# Interface edits in a minibinder against the ferric uptake regulation protein

The target was the ferric uptake regulation protein of Gammaproteobacteria.

Target sequence: MTEHHNSHEHAHNHDVCIEQALETAEAVCSEQGQRLTKVRRRALELIWQSHRPLGAYQLLAKLAEEGFNSAPPTVYRALDFLLAAGLIHKVESMNAYLGCAHADQPHKGYFLICDECQNVMEFDYQDIHQSLVKKAAEQGFELRAETIELTGLCAECRAQESSES

Starting binder sequence: GYPSIPQLELDPEFENSDKFDELYSSLYEILEEEVGDEVAEYLKDPKKERKLAKVVQKYAETGSSDYFEGFIEEVRRDLQ

The two are predicted to dock like this:
Amino acid sequence: MTEHHNSHEHAHNHDVCIEQALETAEAVCSEQGQRLTKVRRRALELIWQSHRPLGAYQLLAKLAEEGFNSAPPTVYRALDFLLAAGLIHKVESMNAYLGCAHADQPHKGYFLICDECQNVMEFDYQDIHQSLVKKAAEQGFELRAETIELTGLCAECRAQESSES
Amino acid sequence: GYPSIPQLELDPEFENSDKFDELYSSLYEILEEEVGDEVAEYLKDPKKERKLAKVVQKYAETGSSDYFEGFIEEVRRDLQ
């Protein structure tokens, strides 16, 4: 199959997603009486442009390459703002950040992490969350936070493994 | 003599502005030059970081470095 068009369609759709994420960020900031400052905006863009979670040091380096003279605390303040606004997620096992596809509602992301290529996929199984809440309540436990990061092999890596055998 | 940290609340409109980010980073660079690499660890304390933010706002309001110079001396004392 000569389906290199999938990568072109993904890149094209990815650019549209960045524009939509920025529009959502402007709307969220406006509703909260906050501003999407230059540092906040560029940090969000860089996180979305990355196909893998982006670490804080990588973000600092990319901003410096673009002529931002932002001190580390300024960058950490921007990341804290983006997290609190629900615009990005932190992948705890990687100590890195990625964009949130449904940024208008704060929630913890559920992640699939490929052991081979380190690609991270967010999935939203609302019934899984509700099941966890119910299970915790059966024990008299109030669920306040959860971190769910699952490791394995993505479809692409599984397909490559099968074609090599 | 340097003045103590200003008794004011941060103005959300200013704190959430590009001017704040730029001035904060400029003053941080000077602070790091005056005090050294220990500034990064020092400012992990949210109370200390908030003091710097208030100093930045006062500097922007008045154009005077007096509060910032006072903050440098506080940091030097705390790191001794």

All structures and binding outcomes described here were computational predictions, not experimental measurements.

## The surface around target Y57, P72 and P73

Round 1 introduced E29N in binder helix 2 and A40E in helix 3, where neither original residue had a lasting contact with the target. The calculation strongly favored the pair, and the variant became the parent sequence, the basis for further edits. Binder E40 hydrogen-bonded to target Y57 and lay against Y57 and P72, while N29 only grazed target N69. The longer glutamate probably reached a surface that alanine could not, although neither edit was tested alone.

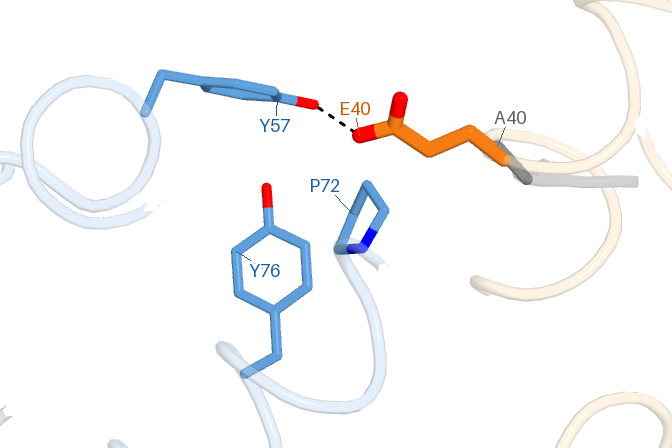
A40E is shown with target Y57, P72 and Y76, with the old side chain in gray, the new one in orange and target residues in blue. Dashes in these pictures mark polar contacts in a single prediction; only those that persist from model to model count as bonds in the text.

Round 2 made Y28V in helix 2, replacing a tyrosine that covered target A71, P72 and P73. The variant was expected to be a much weaker binder and was discarded. Valine still met A71 and P73 but missed P72, which suggested that a broad ring was better able to span this small nonpolar patch.

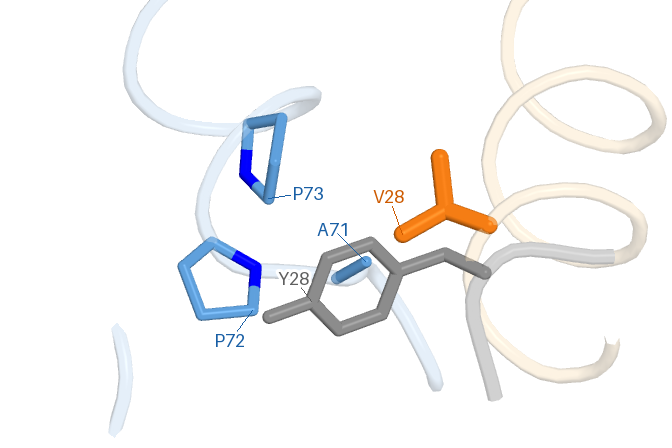
Y28V is shown beside target A71, P72 and P73.

Round 3 combined E40I, at the glutamate contacting target Y57 and P72, with A53K in helix 4, where alanine had brushed target R77. The calculation disfavored the combination, and the parent sequence stood. I40 touched target P73 instead, and K53 brought a positive charge near R77, which lost its contacts with binder E15 and F20. Either the missing Y57 hydrogen bond or charge repulsion could have been responsible.

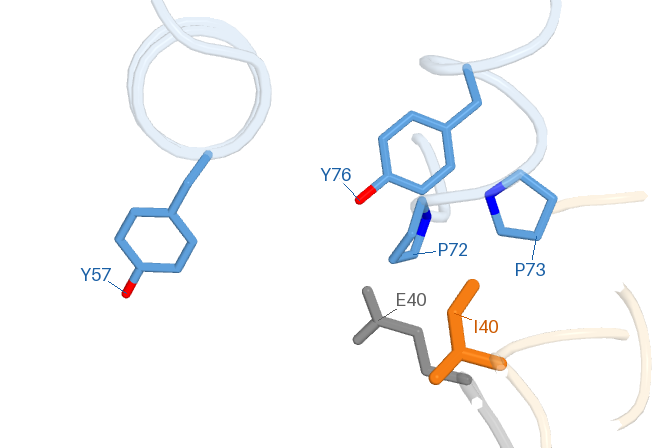
E40I is shown with target Y57, P72, P73 and Y76.

## The region of target T37, T74 and R77

In round 4, F20Q and D21F altered adjacent positions in helix 2. F20 had rested on target R77, while D21 had hydrogen-bonded to target T37 and fitted against V39 and T74. This variant was heavily disfavored and was dropped. It could not be placed reliably on the target, so its contacts were unknown, and the loss could not be divided between the edits.

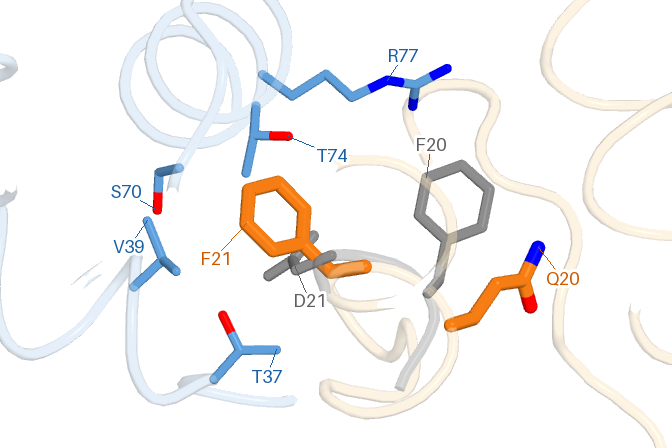
F20Q and D21F are overlaid on the pose of the parent sequence, with target T37, V39, S70, T74 and R77.

Round 5 tested F20E, exchanging the ring that lay on target R77 for an acid. A far weaker binder was predicted, and the edit was not kept. E20 formed a salt bridge with R77, but binder E15 lost its own. The edit thus appeared to trade one ion pair for another while giving up aromatic packing against the arginine.

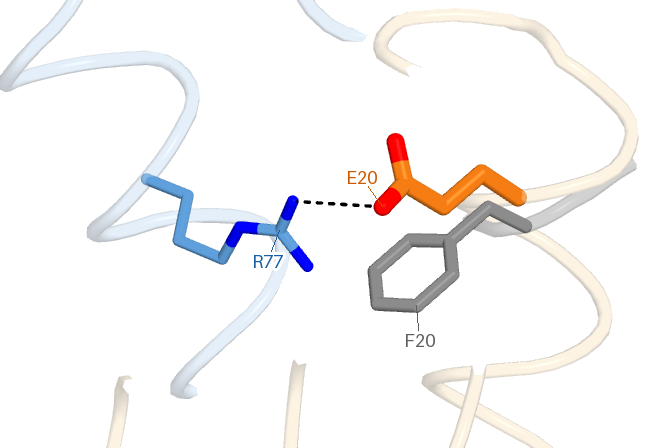
F20E is shown next to target R77.

Round 6 introduced D21L at the aspartate that contacted target T37, V39 and T74. The calculation strongly disfavored it, leaving the parent sequence in place. No dependable binding geometry emerged. Leucine, like phenylalanine before it, could not accept a side-chain hydrogen bond from T37, so the site probably required a small polar group.

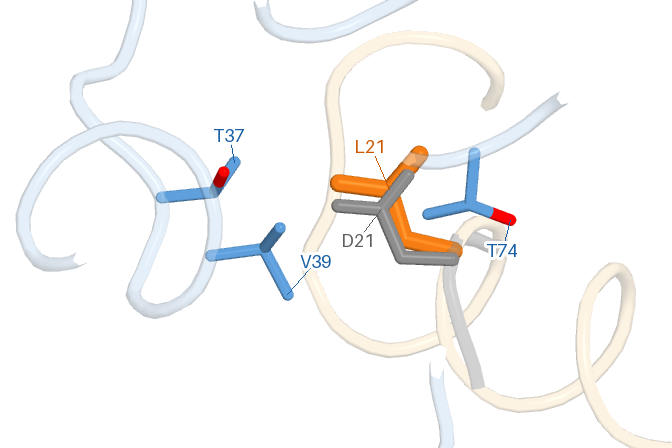
D21L is shown with target T37, V39 and T74.

In round 7, E49D shortened a helix 4 residue that formed a salt bridge with target R77. The variant was expected to be a stronger binder and became the parent sequence. D49 kept the bridge, while R77 gained a contact with binder Y24 and lost those with E15 and F20. The shorter acid may have held the arginine at a smaller cost in flexibility, although the contacts did not clearly explain the gain.

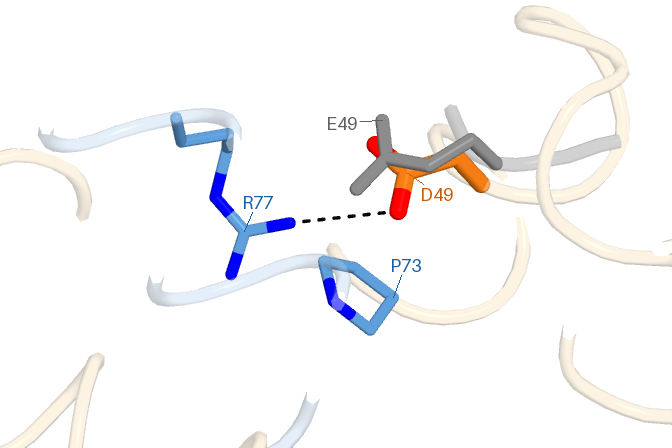
E49D is shown with target P73 and R77.

## The margins of the interface

Round 8 reversed a charge in helix 2 through K19E, at a lysine with no persistent target partner. Predicted binding was essentially unchanged, and K19 was retained. The glutamate did not engage the target either, which probably explained the indifference.

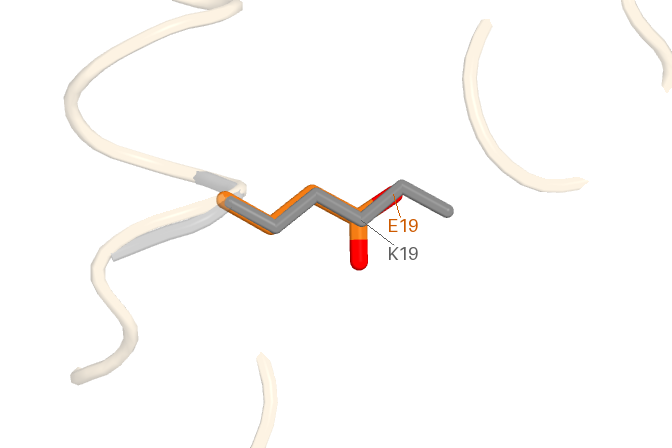
K19E is shown, with no target residue near enough to be drawn.

Round 9 paired N16G in helix 1 with S17Q in the following loop. N16 had lain against target R40 and hydrogen-bonded to it, whereas S17 had only skimmed target R35 and T37. The pair was strongly disfavored by the calculation and was set aside. The modelled complex was too uncertain to interpret. Glycine may have removed a useful polar contact or loosened the helix, but an effect of S17Q could not be excluded.

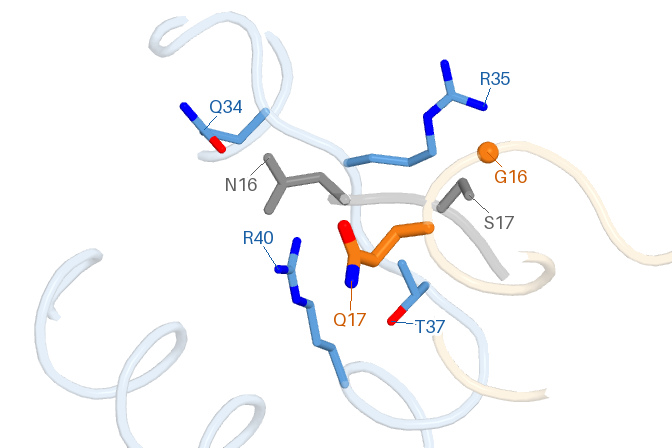
N16G and S17Q are overlaid on the pose of the parent sequence, with target Q34, R35, T37 and R40.

Round 10 brought together E13Q in helix 1 and N29H in helix 2, whose original residues lightly touched target R35 and N69, respectively. The calculation had no clear preference, so neither edit was carried forward. Q13 made only glancing contact with target G33 and R35. H29 hydrogen-bonded to the backbone and side chain of N69 and leaned on target A71, while binder E40 lost a hydrogen bond that it had made to target Y76. These gains and losses may have cancelled.

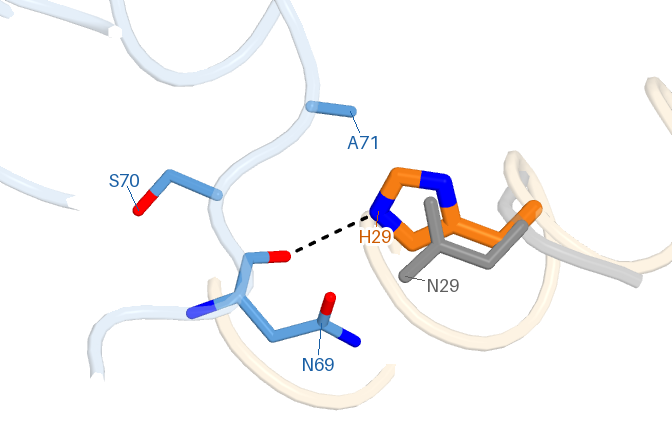
N29H is shown with target N69, S70 and A71.

In round 11, Q7K in a loop and K48I in helix 4 replaced residues that had no stable contact with the target. The variant was expected to bind about as well as the parent sequence and was not adopted. Both new side chains remained unengaged, a likely reason for the neutral result. Elsewhere, target R77 exchanged binder Y24 for E15 and F20, and binder K44 met target Y76, without evident net benefit.

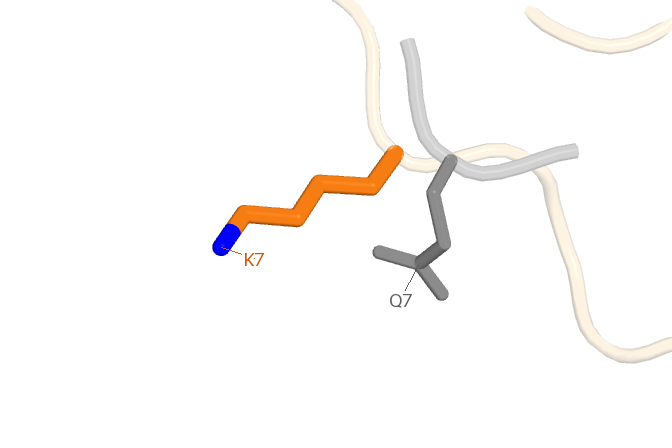
Q7K is shown, with no target residue within drawing distance.

## The contact face of binder helices 1 and 2

Round 12 made S25Q in helix 2. The serine had nestled against target S70 and A71, hydrogen-bonding to the A71 backbone and to T74. The edit was expected to give a much weaker binder and was rejected. Q25 reached instead to the backbone of target F68, N69 and S70. Its hydrogen bonds there apparently could not replace the close fit of serine between A71 and T74.

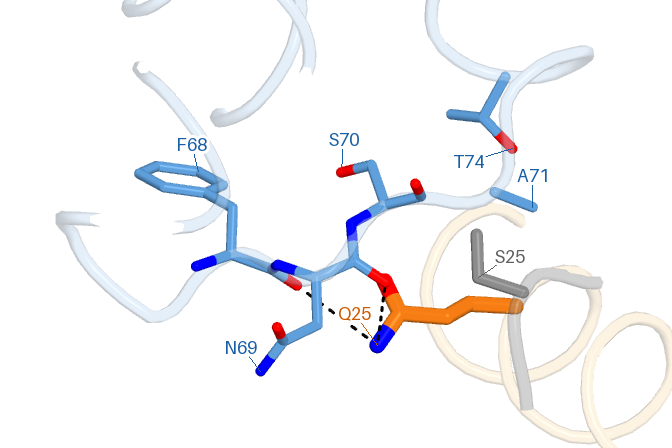
S25Q is shown with target F68, N69, S70, A71 and T74.

Round 13 introduced Y24L in helix 2, where tyrosine had lain against target P73 and R77. The calculation favored this edit, and it entered the parent sequence. L24 sat on target P73 and T74, and R77 regained its salt bridge with binder E15 and its contact with F20. Binder S25 also gained a hydrogen bond to the target N69 backbone, while E40 lost its bond to target Y76. The smaller leucine probably preserved nonpolar contact while leaving R77 room for its other partners, although their return had brought no gain in round 11.

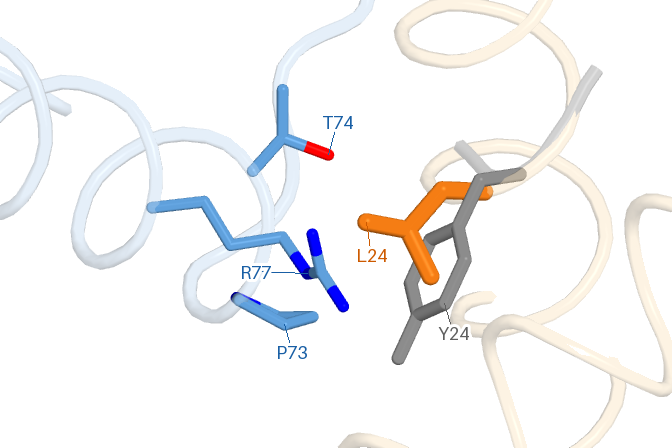
Y24L is shown with target P73, T74 and R77.

Round 14 applied F20V to the phenylalanine, which again rested on target R77. The variant was sharply disfavored, and F20 stayed. No trustworthy bound arrangement was obtained. Together with F20E, the result suggested that neither an opposite charge nor a small hydrophobic group could substitute for a flat ring against the arginine.

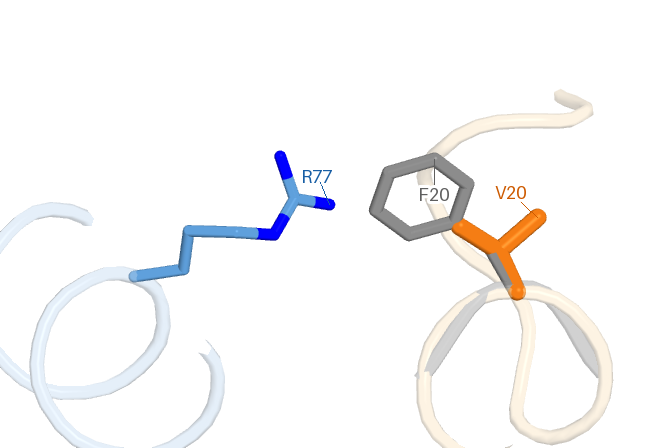
F20V is shown beside target R77.

Round 15 tested N16S at the helix 1 asparagine that hydrogen-bonded to target R40. Expected binding remained about the same, and the parent sequence was kept. S16 hydrogen-bonded to target Q34 and R40, while binder S25 lost its packing against target A71. A short polar side chain seemed sufficient at position 16.

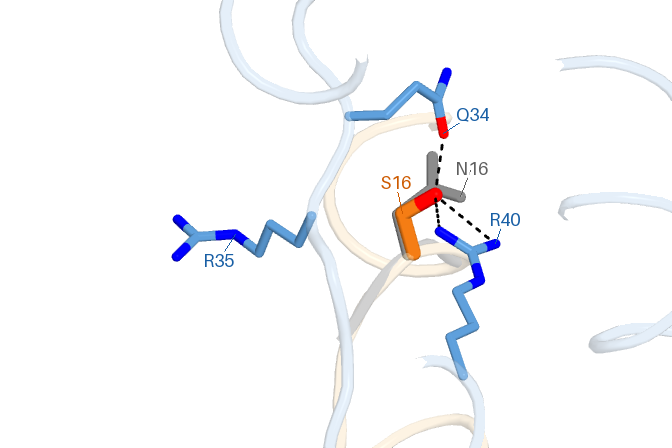
N16S is shown with target Q34, R35 and R40.

## The interface as a whole

The best design arose in round 13 and carried Y24L, E29N, A40E and E49D. Its interface was modelled with confidence, and it was expected to be a much stronger binder than the starting design.

Final binder sequence: GYPSIPQLELDPEFENSDKFDELLSSLYNILEEEVGDEVEEYLKDPKKDRKLAKVVQKYAETGSSDYFEGFIEEVRRDLQ

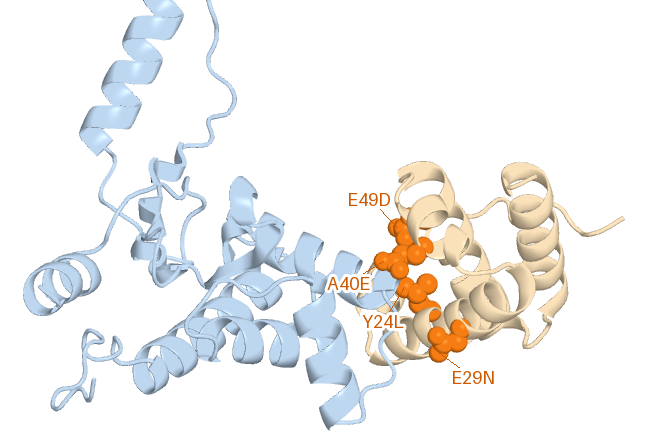
The final complex is shown with the target in pale blue, the binder in pale orange and the side chains that differ from the start as orange spheres.

The predictions favored an interface carried mainly by binder helix 2. It called for aromatic rings at position 20, against target R77, and position 28, across target A71 to P73. Between them, the calculation preferred a short hydrogen-bond acceptor, D21, for target T37, a compact hydrophobe, L24, for P73 and T74, and a small hydroxyl, S25, for A71 and T74.

Around this core, the predictions favored acids near target R77, with aspartate preferred to glutamate at binder position 49. They also favored E40 reaching target Y57, although it was introduced only together with N29, and accepted either asparagine or serine at position 16 to engage target R40. Edits at binder positions 7, 19 and 48 offered no predicted benefit. The changes to avoid were loss of the ring at 20 or 28, a bulky nonpolar residue at 21 and a longer side chain at 25. On the less certain evidence of paired edits, the predictions also argued against glycine at 16, glutamine at 17, isoleucine at 40 and a positive charge at 53, beside target R77.